A nanobody against a Corynebacterium 3'-5' exonuclease

The target is a 3'-5' exonuclease from Corynebacterium, possibly a single domain of it: MDIETTGLDPHSDRIIEIAATRIVNGRVTESFHTLVNPAVRLSPFITDLTGLSDGLLATAPRFEEITDELTAFLHLDGSIPGDTTPAENLSPAQDSATDTLVGHNVQFDYAFLQSELIRAALATDQAYRPYTPRLLCTAEAARALIPREKVGRYRLDRLAELLNTAHKPRHRAQADVAATMDLVVELSKLPIEV

The starting nanobody, numbered sequentially like the target: QVQLQESGGGLVQAGGSLRLSCAASGNISGIFLVGWYRQAPGKEREFVASIFFDIGENYADSVKGRFTISRDNAKNTVYLQMNSLKPEDTAVYYCAVLKFSGGGTSRIYKYWGQGTQVTVSS

The predicted pose of the binder on its target:
């Protein structure tokens, strides 16, 4: 998953773009992408960074308008496929209790997602359905696999350059998800440091 | 703690086959990468094969088409099927895992097995 936002504070800033890809048994089974109308103006910094404009985002749905599709994609309707799978197996993607949310610095994305889902539930007078995935940060995975002296900083753009990924990050959610997926593949090829 | 037990190593003639096993025990929740690595005498440890979540299997070019990684989730075991073995496949083979912590942190832990010797005679 990757998001673009109006800023850095999940309590006061808003999501403007969401992209996610669901992978099951090594295959893409579902993808999700939307622009989101934040109902606030973008700073020039965010406009320059993302290439998104107030005019384009004004034509996008509000977050509360996409919650049904997003909650279906996240499996928040009370059904989780493979729930009969033991939680203690070697296949980390087979954790039957929860999905794993994968992203670069994924705590940022998760904090925004929680904030927006709570806000939307209140705005629509709907019961809030908690989203409590396991988090896998690809920056932390890179720290476990790549010595700091080889990379300097564990930013997505630096790692994509170092590992020569097919997709490069562009501060746009779909491009950054594609770059993150490539990073996952390249990390899986590296020797695990003792 | 995760404990890894490798087995299935031994002596085999060139062109033969072996199946390595890696059984995991202990706190195995949150394992997201399982890999096989090998180290020949006087060489650096090299990648052989891995599973990264259910995203896919990856192989070193030197073993593609000859080696197959697989898993048995019910037994918490990962296998390396090695076919058409060559003398240059002689090494100590290691199983390794990466695991994320539970409880809402993204800390990553790594664990190695003790290794199993594979010797391919000409």
């Amino acid at each position: 998953m990757d998001i673009e936002t109006t800023g850095l504070d999940p309590h006061s800033d808003r999501i403007i773009e969401i992209a996610a890809t669901r992978i099951v048994n090594g295959r893409v089974t579902e993808s999700f992408h939307t622009l989101v109308n934040p109902a606030v103006r973008l700073s020039p910094f965010i406009t320059d960074l993302t290439g998104l404009s107030d005019g384009l985002l004004a034509t996008a749905p509000r977050f509360e308008e996409i919650t049904d599709e997003l909650t279906a994609f996240l499996h928040l309707d009370g059904s989780i496929p493979g729930d009969t799978t033991p939680a203690e197996n070697l296949s980390p993607a087979q954790d039957s209790a929860t999905d794993t949310l994968v992203g670069h610095n994924v705590q940022f994305d998760y904090a925004f997602l929680q904030s927006e889902l709570i806000r939307a539930a209140l705005a629509t007078d709907q019961a809030y359905r908690p989203y409590t995935p396991r988090l896998l940060c690809t920056a932390e995975a890179a720290r476990a696999l790549i010595p700091r002296e080889k990379v300097g900083r564990y930013r997505l753009d630096r790692l994509a350059e170092l590992l020569n990924t097919a997709h490069k990050p562009r501060h746009r959610a779909q491009a950054d998800v594609a770059a993150t997926m490539d990073l996952v593949v390249e990390l899986s090829k590296l020797p695990i440091e003792v | 703690q995760v404990q890894l037990q490798e087995s299935g190593g031994g002596l085999v003639q060139a062109g033969g086959s072996l199946r390595l096993s890696c059984a995991a025990s202990g706190n195995i929740s949150g394992i997201f990468l399982v890999g096989w690595y090998r180290q020949a005498p006087g060489k650096e440890r090299e990648f052989v094969a891995s599973i990264f979540f259910d995203i896919g299997e990856n192989y070193a070019d030197s073993v593609k088409g000859r080696f197959t990684i697989s898993r048995d989730n019910a037994k918490n075991t990962v296998y390396l099927q090695m076919n058409s073995l060559k003398p240059e496949d002689t090494a100590v083979y290691y199983c390794a895992v990466l695991k994320f912590s539970g409880g809402g942190t993204s800390r990553i832990y790594k664990y190695w097995g003790q290794g199993t010797q594979v010797t391919v005679s000409s």

Every structure here, and every verdict on whether a change helps binding, hurts it or leaves it alone, comes from computation rather than measurement.

1. It would seem that V97G leaves predicted affinity for the target higher. The starting nanobody has no reliable pose, so we have no old contacts to compare. With glycine at this position, at the base of CDR3, the binder settles into place, and G97 just grazes I192 in a target loop. So faint a contact hardly accounts for the gain. Glycine has no side chain and allows backbone angles that valine resists, so it may let CDR3 take a shape that suits the target. We carry V97G forward.

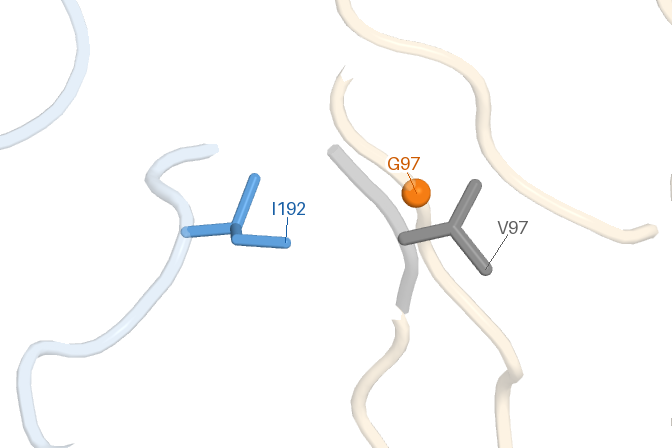
V97G beside target I192, with the old side chain in gray, the new one in orange and target residues in blue. In every panel, a dashed line is a polar contact in that particular model; a bond that most other predictions lack is treated as absent in the text.

2. The predicted outcome of S29D/G104D for engagement of the target is a loss. In CDR1, S29 only brushes target R134, whereas D29 forms a salt bridge with it. In CDR3, position 104 is at the fringe of target Q107 both before and after. Binder K110 even gains packing against target A144 and a hydrogen bond to its backbone. These contacts don't explain the loss. Perhaps the new carboxylates are costly to strip of water, or the loop needs its glycine, but we cannot separate the substitutions. We keep neither.

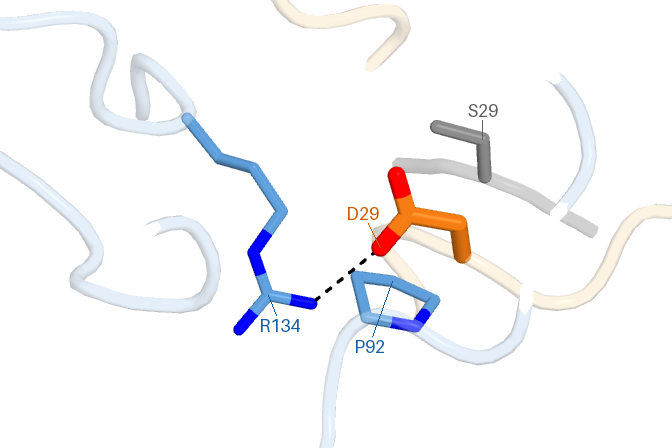
S29D, with target P92 and R134.

3. Consider F52W, which tends to worsen binding in the prediction. In the best design so far, F52 of CDR2 lies against target L136, on a strand, and V184 and S188, on a helix. That largely nonpolar patch is a natural home for a hydrophobic side chain. With tryptophan, the binder no longer has a dependable pose. This is a single substitution, so we can assign the loss to it, and the likely reason is that the double ring is too big for the space. F52 stays.

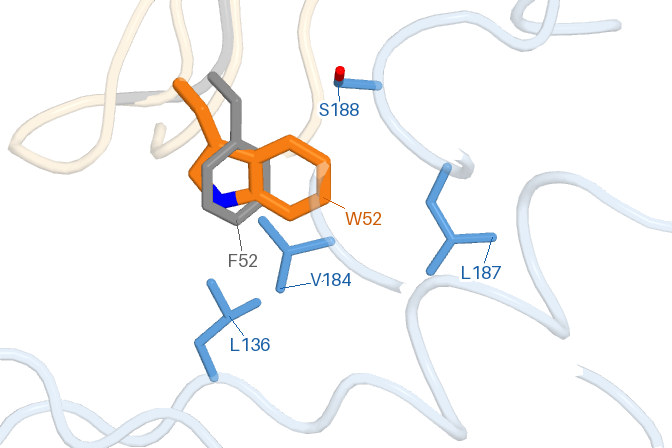
F52W, with target L136, V184, L187 and S188.

4. Think of S29Q/S106N as a predicted downgrade to binding. S29 has only its light touch on target R134 to lose, but S106, in CDR3, hydrogen bonds to target Q107 and rests against E140. Both replacements are longer amides, and the mutant cannot be placed with confidence. Asparagine may fit poorly where serine sits so close to the target, although the glutamine could be responsible too. We set both aside.

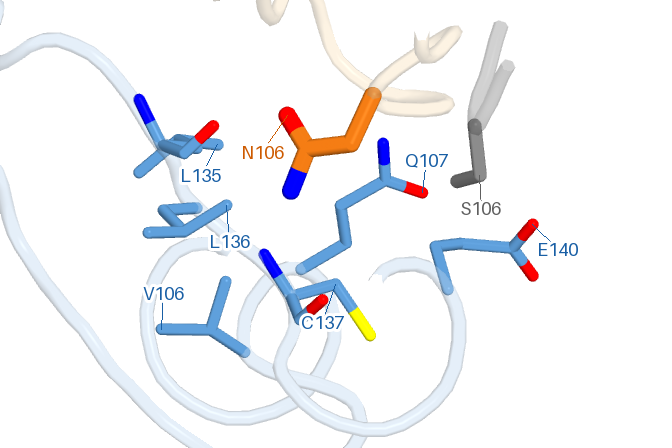
S106N, laid onto the earlier design's pose, with target V106, Q107, L135, L136, C137 and E140.

5. Against the target, L98A/F100W is likely to fare far worse than the best design so far. Both positions are well-engaged hydrophobic residues of CDR3. L98 packs against target L145 and I192, while F100 lies across the strand residues T100, R134, L135 and L136. In the mutant, no convincing pose remains. Alanine presumably leaves a gap at one site and tryptophan may crowd the other, and either could be enough. Neither goes forward.

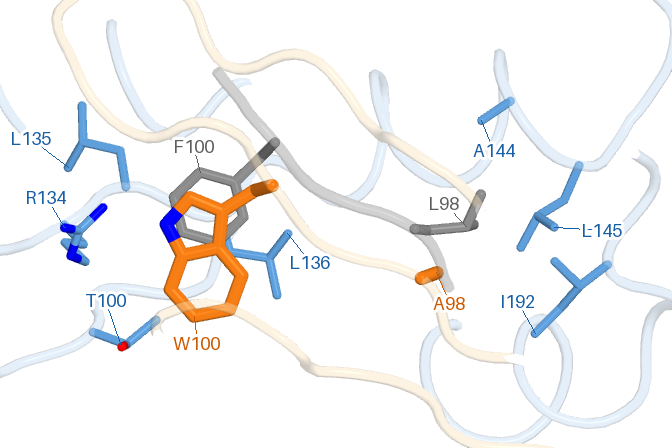
L98A and F100W, with target T100, R134, L135, L136, A144, L145 and I192.

6. It would seem that G56R/S101G raises the modelled affinity. Neither old residue has a lasting contact with the target. Now R56, in CDR2, packs against target V185 and hydrogen bonds to S188, which suits a side chain with a long nonpolar stem and a polar tip. G101, in CDR3, merely skims target E88.

The rest of the interface adjusts. Binder F47 gains packing on target P191, L98 gains it on A144, and S106 makes a backbone hydrogen bond to Q107. Meanwhile binder F32 leaves target A141, and L33 and S50 lose their contacts with S188. The arginine is the more visible contributor, but a more flexible CDR3 could matter as well. We carry both forward.

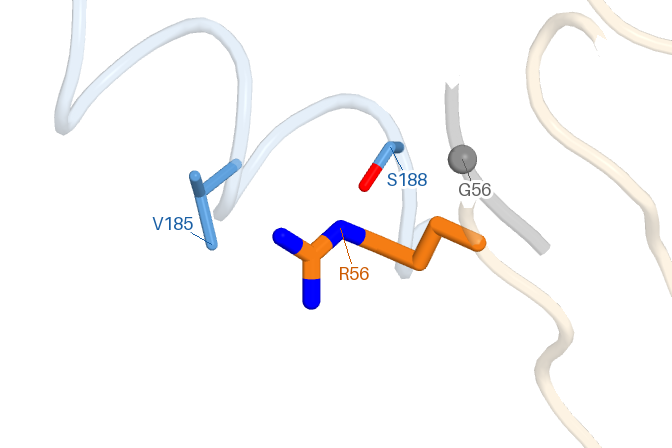
G56R, with target V185 and S188.

7. The computed outcome of G35E/S50I is a large loss. G35, at the end of CDR1, is just within reach of target I192, and S50, in CDR2, just within reach of S188. With both enlarged, the binder has no trustworthy pose. A light contact need not mean spare room: these residues may be small because the target passes so close. Glutamate would also bring a charge up to a nonpolar loop. We discard the pair.

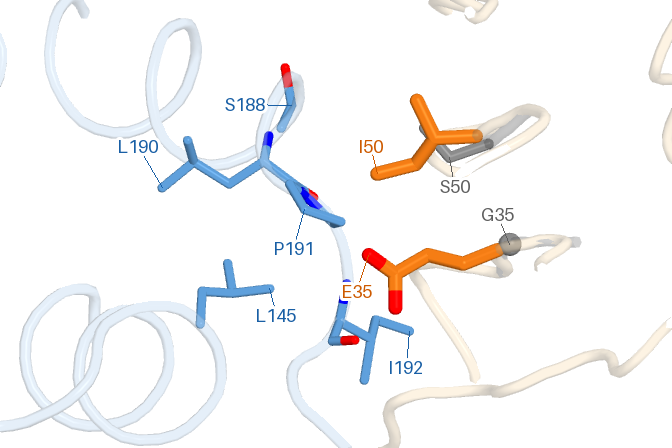
G35E and S50I, laid onto the earlier design's pose, with target L145, S188, L190, P191 and I192.

8. Consider F53Y/F100W, which is expected to make binding much worse. F53, in CDR2, packs against target L136, and F100 covers that same residue along with T100, R134 and L135. Once we add a hydroxyl to one ring and enlarge the other, the pose becomes uncertain. Both mutants containing F100W have now fallen steeply, which suggests a snug site, though each carries a second substitution that could be at fault. Both phenylalanines stay.

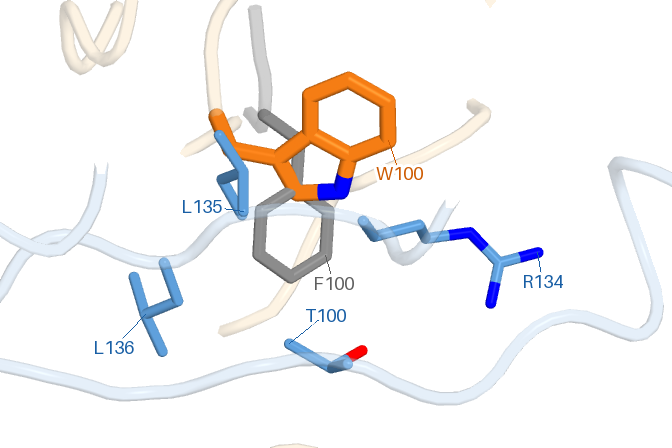
F100W, with target T100, R134, L135 and L136.

9. Think of N27T/G35L as a major downgrade to predicted binding. In CDR1, N27 makes only glancing contact with target D95, as G35 does with I192, and the mutant again lacks a reliable pose. Leucine ought to suit an isoleucine neighbor chemically. Since both a charged and a nonpolar side chain at 35 have accompanied large losses, size is the more plausible problem, although N27T may contribute. We keep neither.

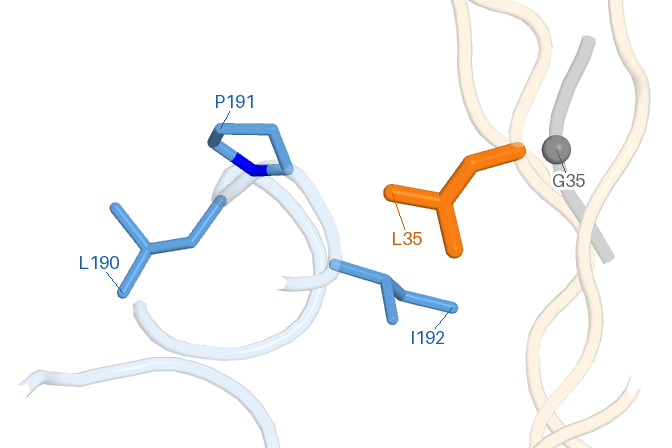
G35L, with target L190, P191 and I192.

10. S29Y/G35L probably ranks far below the best design so far. This time we have a pose to inspect. S29 makes a backbone hydrogen bond to target R134, and Y29 exchanges it for packing on P92. L35 presses against target P191 and I192. Binder S50 gains a hydrogen bond to the backbone of target S188, F52 gains packing on L136, and K110 on A144.

But binder L33 and A96 both lose their hold on target I192, and R56 loses its hydrogen bond to S188. One reading is that leucine makes its own contacts by displacing its neighbors'. That would fit all three mutants at 35, though none changes that position alone. We drop both substitutions.

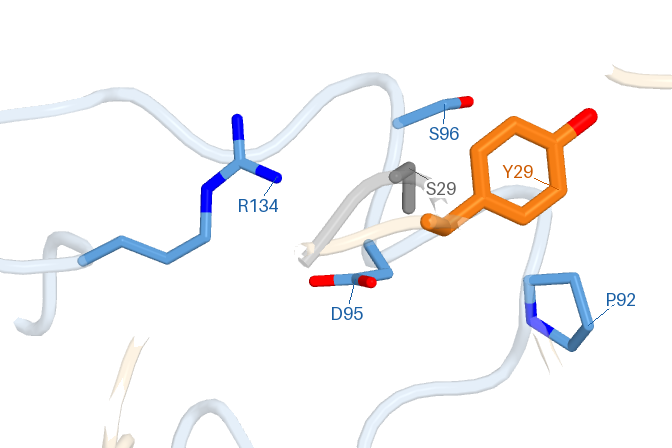
S29Y, with target P92, D95, S96 and R134.

11. It would seem that S106T/I108V leaves the computed affinity higher. Both are modest changes in CDR3. S106 has a backbone hydrogen bond to target Q107 and packs against L135. T106 no longer shows that bond, but packs against both L135 and C137. Threonine keeps the hydroxyl and adds a methyl, which may fill this spot better than the asparagine we saw earlier.

I108 rests on target E140 and A141, and the shorter V108 keeps both while adding A144. Alanines make a flat helical face, which a compact side chain can plausibly approach more closely. We cannot divide the credit, and both go forward.

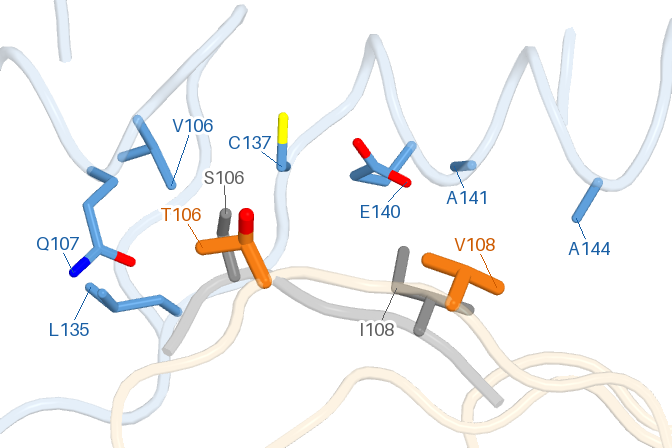
S106T and I108V, with target V106, Q107, L135, C137, E140, A141 and A144.

12. The predicted outcome of I28T/F52L is an improvement. Position 28, in CDR1, has no persistent target contact with either side chain. L52 packs against target V184 and S188, just as F52 does. Around them, binder S29 gains a hydrogen bond to target R134, S50 gains one to the backbone of S188, and I55 now packs on G26. In exchange, binder L33 loses its packing on target I192, R45 on V194, and L98 on A144.

Taken with the tryptophan result, this suggests that a smaller hydrophobic residue at 52 lets CDR2 sit more comfortably, though T28 could be helping indirectly. We keep both.

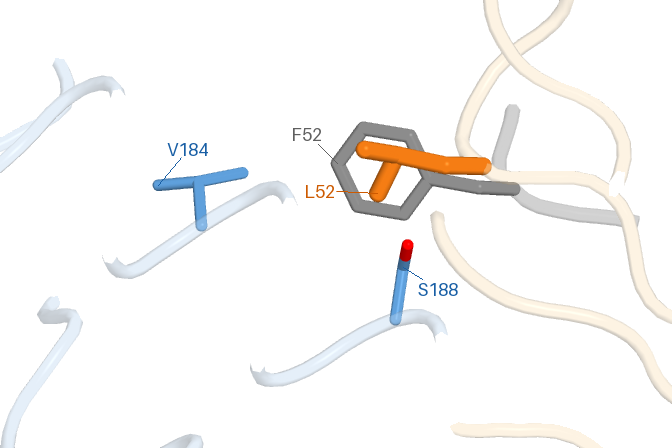
F52L, with target V184 and S188.

13. Consider R56N/K110D, which in the model weakens binding sharply. R56 packs against target V185 but also sits near the like charge of K189. N56 removes that possible repulsion and hydrogen bonds to S188, at the cost of the packing. In CDR3, K110 lies against target I192 and hydrogen bonds to the backbone of E193, while D110 has no stable contact. Aspartate is short, cannot donate that bond, and might be repelled by E193. The binder also adopts a different pose, so these local explanations are tentative. R56 and K110 stay.

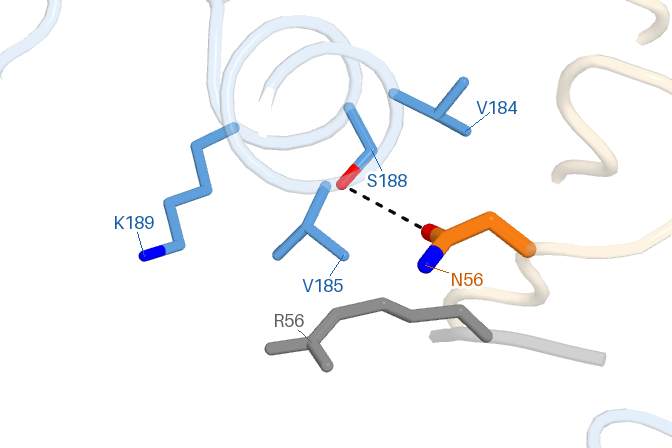
R56N, with target V184, V185, S188 and K189.

14. Think of D54N/R107E as roughly neutral for predicted binding. Position 54, in CDR2, makes no sustained contact as either aspartate or asparagine. Binder position 107, in CDR3, only skirts target E140, whichever charge it carries. Binder F32 picks up packing on target A141, with no clear benefit. Both substituted positions appear to lie outside the working interface, and the best design so far is unchanged.

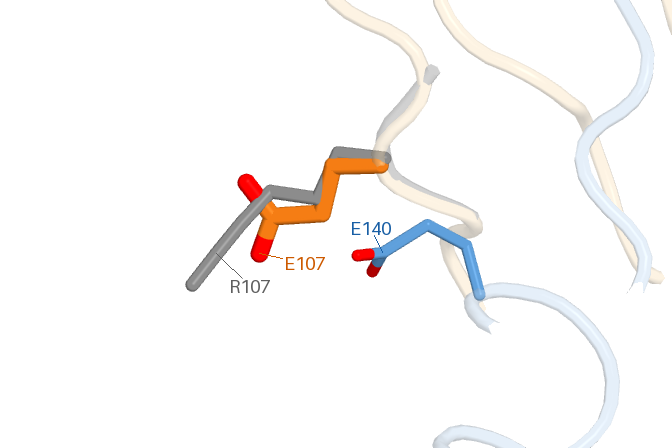
R107E, with target E140.

15. T105Y is likely to engage the target less well than the best design so far. T105, in CDR3, has only a slight contact with target Q107, and the much larger tyrosine achieves no more. The contacts don't reveal the cause of the loss. Possibly threonine supports the local loop shape, and the ring finds nothing to pack against in return. We keep T105.

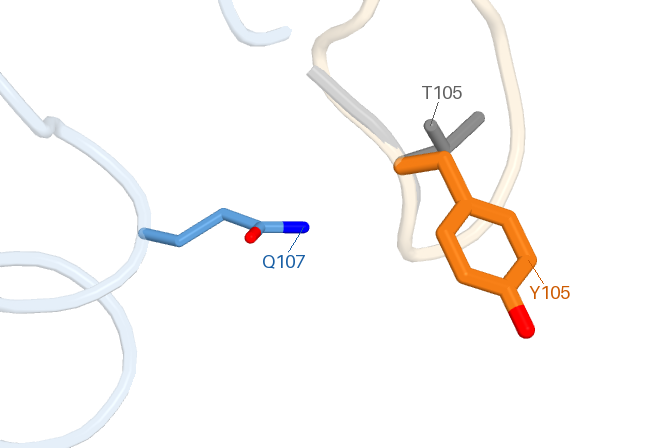
T105Y, with target Q107.

16. It would seem that R107E, on its own, leaves predicted affinity about where it was. We might expect a penalty for turning a positive charge negative near target E140, but both side chains make only marginal contact with it. Charges that stay exposed to water are well screened, which probably explains the indifference. R107 stays.

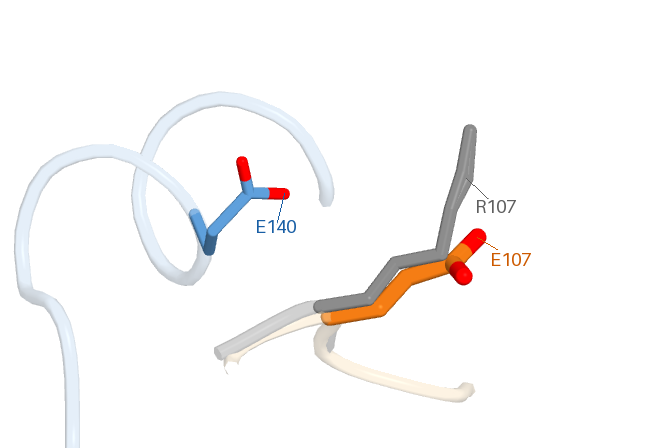
R107E, with target E140.

The best design overall is the mutant from paragraph 12, which carries I28T/F52L/G56R/V97G/S101G/S106T/I108V. It has a confidently modelled interface and is predicted to bind far better than the start.

Its sequence is: QVQLQESGGGLVQAGGSLRLSCAASGNTSGIFLVGWYRQAPGKEREFVASILFDIRENYADSVKGRFTISRDNAKNTVYLQMNSLKPEDTAVYYCAGLKFGGGGTTRVYKYWGQGTQVTVSS

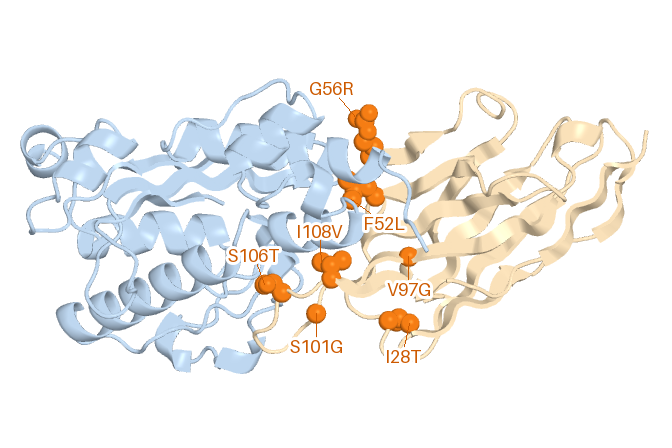
The whole final complex, with the target in pale blue, the binder in pale orange and the side chains that differ from the start as orange spheres.

So what does this target want? The predictions favor closely fitted hydrophobic side chains over its strands and the neighboring helix. Binder F100 covers target T100 and R134 to L136, with F32 and F53 also on L136. Compact T106 and V108 sit against target L135 and C137, and against E140, A141 and A144, respectively. At the edge, binder S29 hydrogen bonds to target R134, and G104 to Q107 through the backbone.

Along the target helix from V184 to K189, the predictions favor a medium-sized hydrophobe at binder 52 and a long side chain at 56, with S50 and N58 hydrogen bonding to target S188. The target's tail calls for both packing and backbone hydrogen bonds. Binder Y37, A96, L98, K110 and W112 gather around target I192, with Y37 bonding to its backbone, and K110 and W112 to that of E193. Glycine is favored at binder 97, probably for the loop shape it permits.

The predictions argue against tryptophan at 52 and tyrosine at 105. Less certainly, since these come only from paired substitutions, they argue against enlarging G35, S50 or F100, replacing S29, and shortening R56, L98 or K110. Charge at binder 107 seems to matter little, and a new salt bridge or extra packing is no assurance of better predicted binding.